The target was the ATP synthase epsilon chain from Planctomycetota.

Target sequence: MTKTFDLEIITPMKTVFKGLVKNITAMGTQGSFGILIDHAPFITELQTSILTIKDEKDSTVSFAVDGGFFEMVANKAIVLADSCVTKEEIDIVKVREEKRSAEEALSKEEARGQKEHVMATLKRAETWLSLANK

Starting nanobody (VHH) sequence: EVQLVESGGGLVQPGGSLTLSCAASGFTLPIPLMAWYRQAPGKKRELVAGVFRFGSTHYMDSVKGRFTISRDNAKNSVYLQMNSLRAEDTAVYYCAAIVILEDGSYAKYWGQGTLVTVSS

All structures and binding outcomes described here were predicted by computation, and none was measured experimentally.

The first round introduced Phe54Ser/Ser105Thr into the nanobody, and predicted affinity rose. The starting design had no reliable binding pose, whereas this variant settled onto the target. Ser54 in CDR2 hydrogen-bonded to target Glu71, and Thr105 in CDR3 lay against target Pro12 and Met13. Neither mutation could be credited alone, and both were carried forward in the reference, the best design so far.

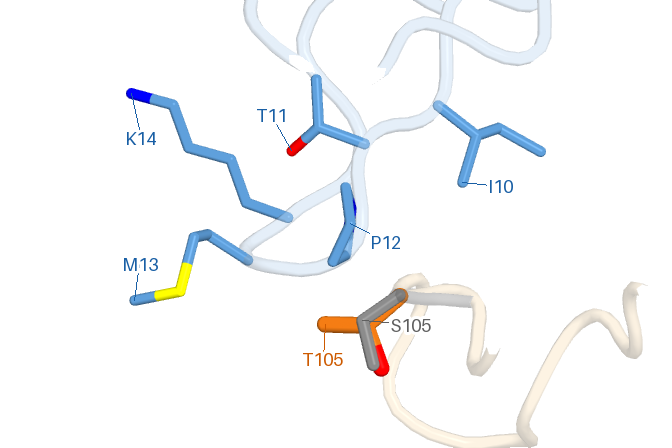
Ser105Thr is shown with the old side chain in gray, the new one in orange and target residues Ile10 to Lys14 in blue. Dashes in these pictures mark polar contacts in a single prediction; the text follows the consensus of the predictions, so the two can differ.

With Phe52Tyr, the modelled interface deteriorated. Phe52 in CDR2 had nestled among target Ile43, Phe69, Glu71 and Leu80, but the tyrosine variant could not be placed with confidence. This largely nonpolar patch probably offered little compensation for burying a hydroxyl group.

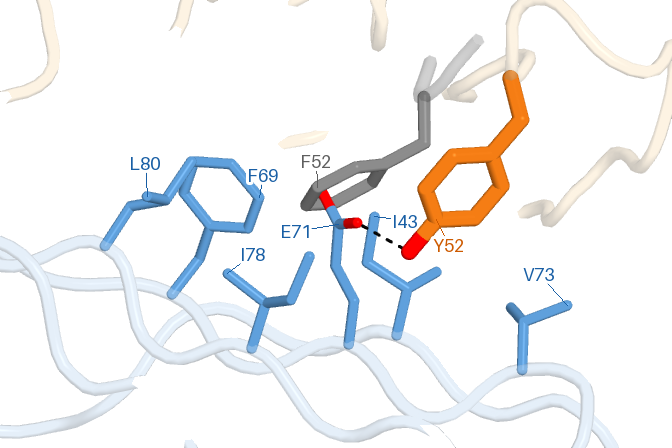
Phe52Tyr is shown among target Ile43, Phe69, Glu71 and Leu80.

Ser54Glu made predicted affinity fall sharply. The serine had hydrogen-bonded to target Glu71, and no dependable pose survived its replacement. A longer, negatively charged side chain would plausibly be repelled by that carboxylate.

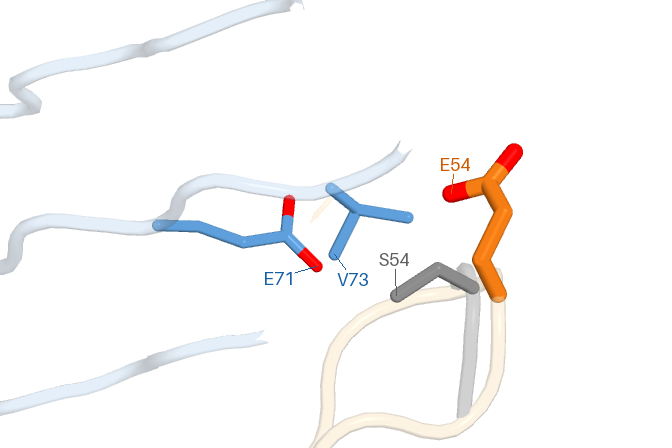
Ser54Glu is overlaid on the reference pose beside target Glu71 and Val73.

Ser54His was far inferior by the score, and its placement was also uncertain. Histidine can donate a hydrogen bond to a glutamate, so the result suggested that size mattered next to target Glu71, in addition to any effect of charge.

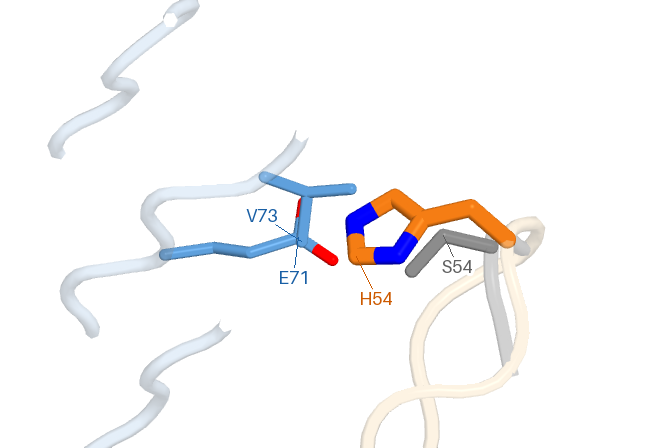
Ser54His is superimposed on the reference pose near target Glu71 and Val73.

The next round tested Ser54Ala/His58Tyr, and predicted affinity was essentially unchanged. Ala54 gave up the hydrogen bond to target Glu71 and made no persistent contact. Tyr58 in CDR2 kept the histidine's packing against target Ile43, Thr44 and Glu45 while adding a hydrogen bond to target Thr29. The gain may have offset the loss, or both may have mattered little. The pair was not retained.

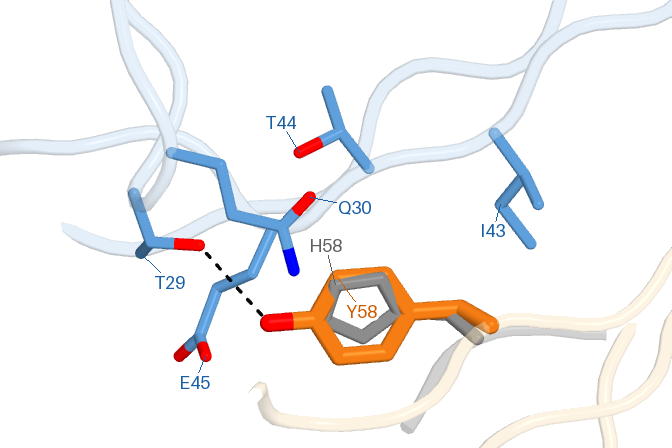
His58Tyr is shown with target Thr29, Gln30, Ile43, Thr44 and Glu45.

The modelled interface deteriorated severely with Tyr106His, which left no convincing pose. Tyr106 in CDR3 had rested against target Ile10, Thr11, Pro12, Leu80 and Ala81. It had also paired its backbone with that of target Thr11 and hydrogen-bonded to target Ala81 and Asp82. The smaller, more polar imidazole probably could not supply the same combination of nonpolar surface and reach.

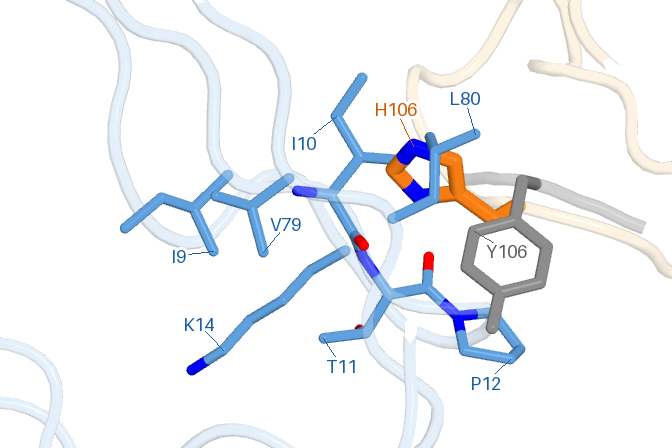
Tyr106His is laid onto the reference pose among target Ile10, Thr11, Pro12 and Leu80.

After Lys108Tyr, predicted affinity fell steeply. Lys108 in CDR3 had formed a salt bridge with target Asp82, and the variant had no well-defined binding mode. Loss of the positive charge was a likely cause, although the bulk of the ring may also have contributed.

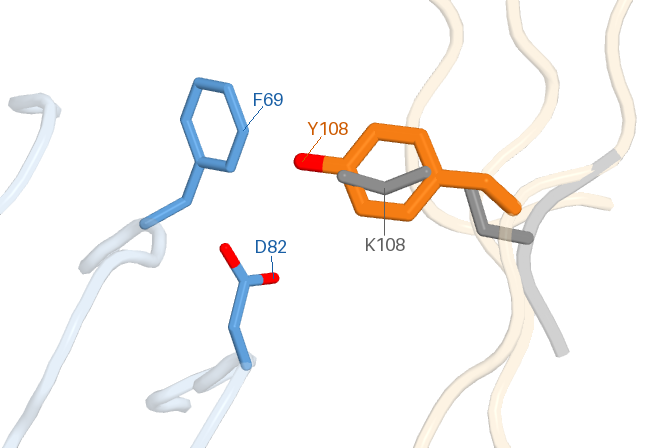
Lys108Tyr is overlaid on the reference pose near target Phe69 and Asp82.

His58Lys/Thr105Glu proved far inferior by the score. His58 had covered target Ile43, Thr44 and Glu45, and Thr105 had touched target Pro12 and Met13, but the double mutant could not be positioned reliably. A flexible lysine may have packed less well than the ring, or glutamate may have suited its nonpolar neighbours poorly. The two effects could not be separated.

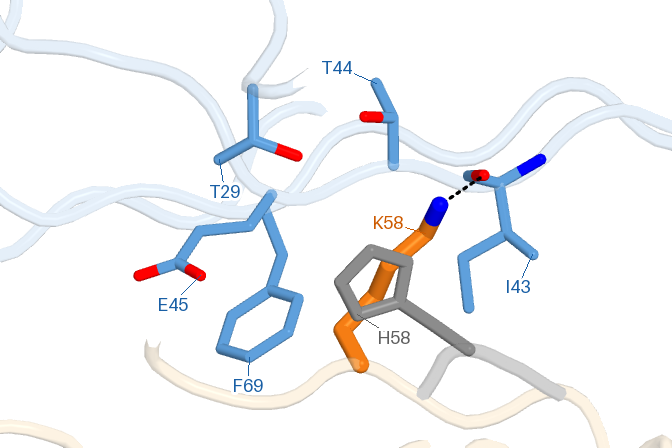
His58Lys is shown with target Thr29, Ile43, Thr44, Glu45 and Phe69.

Predicted affinity fell with Ser56Lys. Ser56 in CDR2 had leaned on target Ile43, and the lysine variant lacked a trustworthy pose. Bringing a charged group up to that hydrophobic side chain may have carried a desolvation cost.

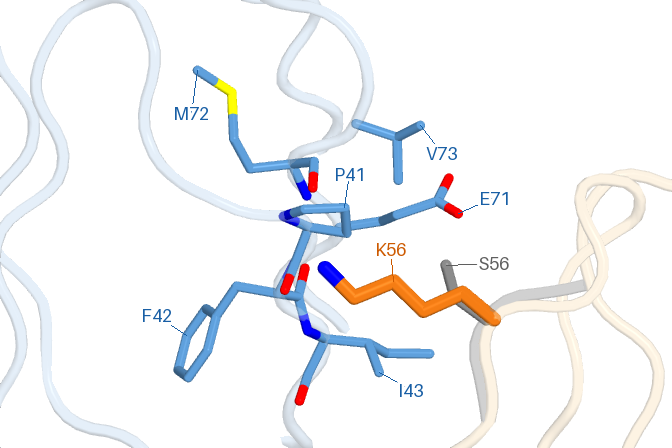
Ser56Lys is superimposed on the reference pose beside target Pro41, Phe42, Ile43 and Glu71.

With Ser56Leu, the modelled interface improved greatly. Where serine had reached only Ile43 on the target, leucine also spread over Pro41, Phe42 and Glu71. It appeared to bury a mostly hydrophobic surface for which serine was too small and lysine too polar. This variant became the reference.

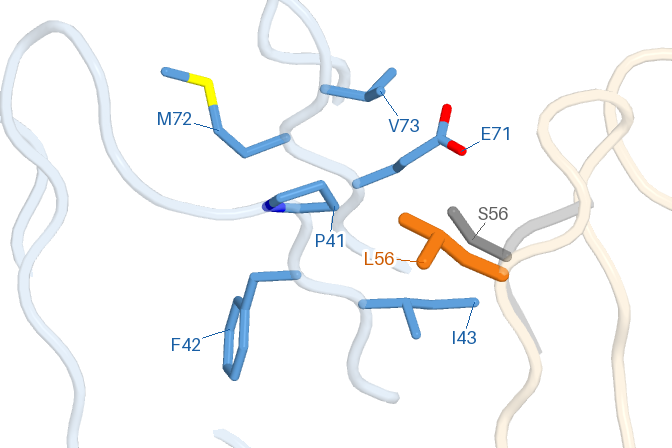
Ser56Leu is shown against target Pro41, Phe42, Ile43 and Glu71.

Ile100Pro brought a large fall in predicted affinity. Ile100 in CDR3 had contacted target Ile10 and Leu80, both also engaged by the nanobody's Tyr106, and with proline no credible pose emerged. Proline offers less reach and restricts the backbone, so it may have disturbed both the packing and the shape of the loop.

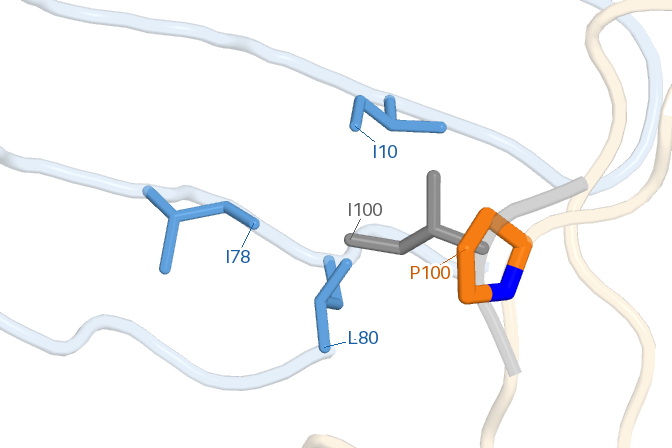
Ile100Pro is laid onto the reference pose near target Ile10, Ile78 and Leu80.

Gly104Gln was about level with the reference by the score and was not kept. This CDR3 position hydrogen-bonded to target Thr15 through its backbone both before and after the mutation, which probably explained why a side chain was tolerated. The neighbouring Thr105 gained a contact with target Lys14, without evident benefit.

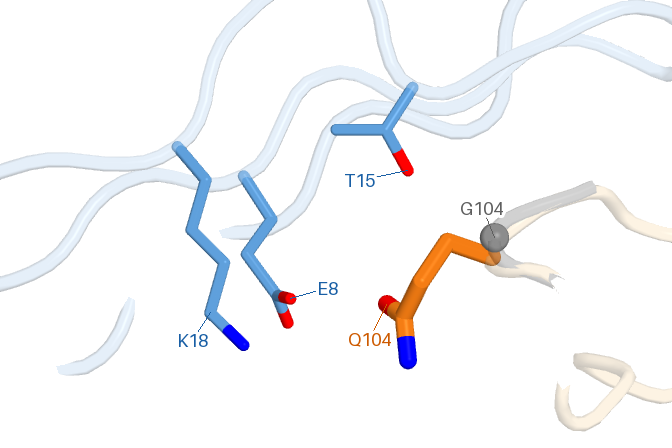
Gly104Gln is shown with target Glu8, Thr15 and Lys18.

In the round that combined Gly104Leu/Thr105Val, the modelled interface deteriorated. Leu104 remained hydrogen-bonded to target Thr15 but lost the backbone-to-backbone pairing. Val105 still lay against target Pro12 and Met13 and also reached Lys14. The lost pairing may have outweighed the added packing, although neither mutation was tested alone.

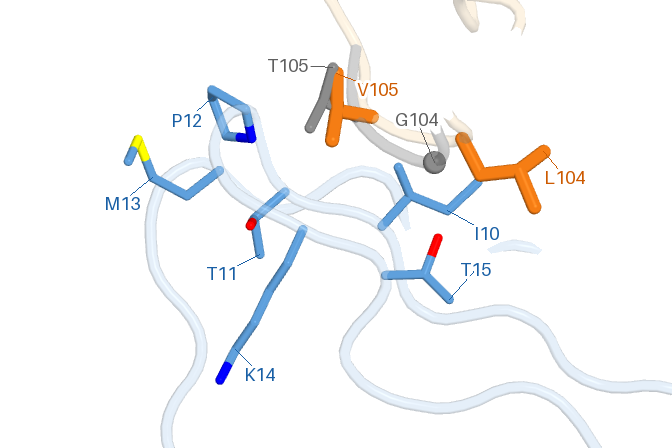
Gly104Leu/Thr105Val is shown along target residues Ile10 to Thr15.

Ser54Val/Leu56Ile caused predicted affinity to fall markedly. Ser54 had bonded to target Glu71 and Leu56 had covered the adjoining patch around target Phe42, but the variant found no secure pose. Both new side chains branch at the beta carbon and may have crowded this part of CDR2. Either could have been responsible.

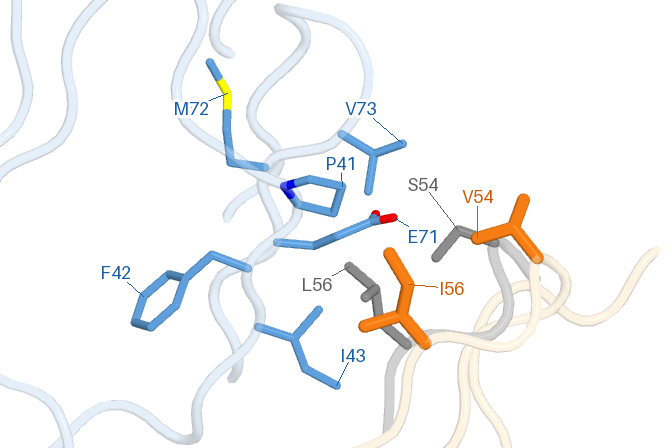
Ser54Val/Leu56Ile is shown with target Pro41, Phe42, Ile43, Glu71 and Val73.

By the score, Thr57Leu/Tyr106His was inferior to the reference. Position 57 in CDR2 only grazed target Ile43 with either side chain. His106 kept the backbone pairing with target Thr11 and much of the packing, and it hydrogen-bonded to the backbone of target Ile10 and Ala81. However, it lost the bond to target Asp82 and the packing against Ala81. Elsewhere in the nanobody, Phe52 lost contact with target Leu80, while Thr105 gained one with target Lys14. A pose persisted with His106 this time, perhaps supported by Leu56, yet both rounds were consistent with a preference for tyrosine.

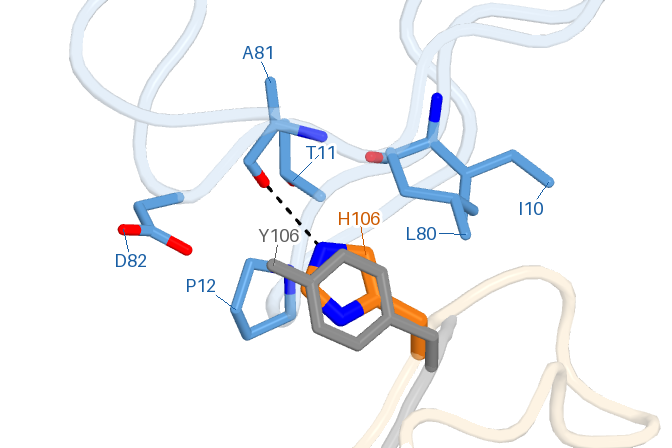
Tyr106His is shown among target Ile10, Thr11, Pro12, Leu80, Ala81 and Asp82.

Predicted affinity rose with Pro32Gln, and the mutation joined the reference. Pro32 in CDR1 had made no lasting contact, and glutamine merely brushed target Glu71, Ile78 and Leu80, while the nanobody's Leu33 lost its contact with target Leu80. These small changes did not explain the gain.

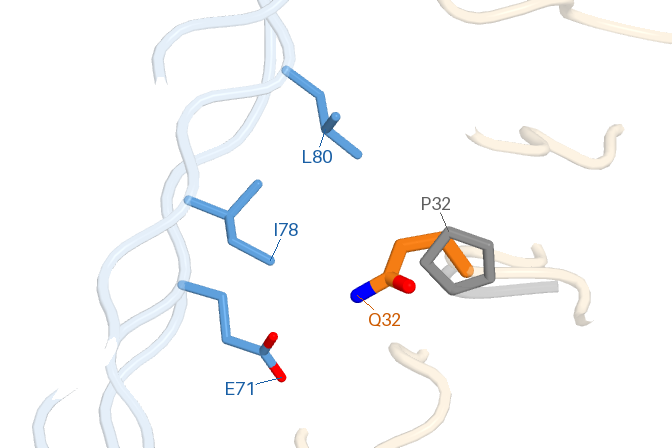
Pro32Gln is shown near target Glu71, Ile78 and Leu80.

The best design of the series carried Pro32Gln/Phe54Ser/Ser56Leu/Ser105Thr. It was far superior to the start by the score, and its interface was predicted with confidence.

Final sequence: EVQLVESGGGLVQPGGSLTLSCAASGFTLPIQLMAWYRQAPGKKRELVAGVFRSGLTHYMDSVKGRFTISRDNAKNSVYLQMNSLRAEDTAVYYCAAIVILEDGTYAKYWGQGTLVTVSS

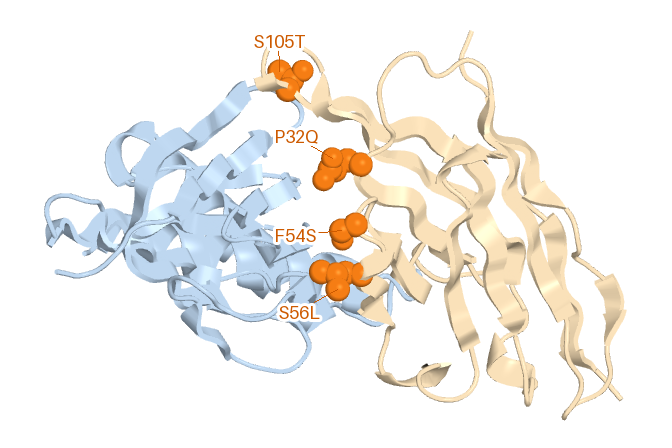
The final complex is shown with the target in pale blue, the nanobody in pale orange and the side chains that differ from the start as orange spheres.

Against this target, the predictions favored a nanobody that covered nonpolar surface with CDR2 and CDR3 and placed hydrogen bonds beside it. In CDR2, that meant phenylalanine at 52 against target Ile43, Phe69 and Leu80, and leucine at 56 over target Pro41 to Ile43. Position 54 suited a small residue such as serine next to target Glu71, and position 58 appeared to accept a histidine or tyrosine ring over target Ile43 to Glu45.

In CDR3, they favored isoleucine at 100 against target Ile10 and Leu80, and tyrosine at 106 spanning that patch and target Asp82. Lysine was preferred at 108, although its salt bridge was not among the final contacts. Position 104 could be glycine or glutamine, both of which kept the backbone paired with target Thr15, and threonine served at 105 against target Pro12 and Met13. The nanobody's Leu33 and framework Leu47 added packing on target Phe69, and framework Lys44 touched target Glu116.

The predictions argued against an added hydroxyl at 52, large or acidic residues at 54, lysine at 56, proline at 100, histidine at 106 and tyrosine at 108. Evidence from pairs alone also weighed against lysine at 58 with glutamate at 105, leucine at 104 with valine at 105, and beta-branched residues at both 54 and 56.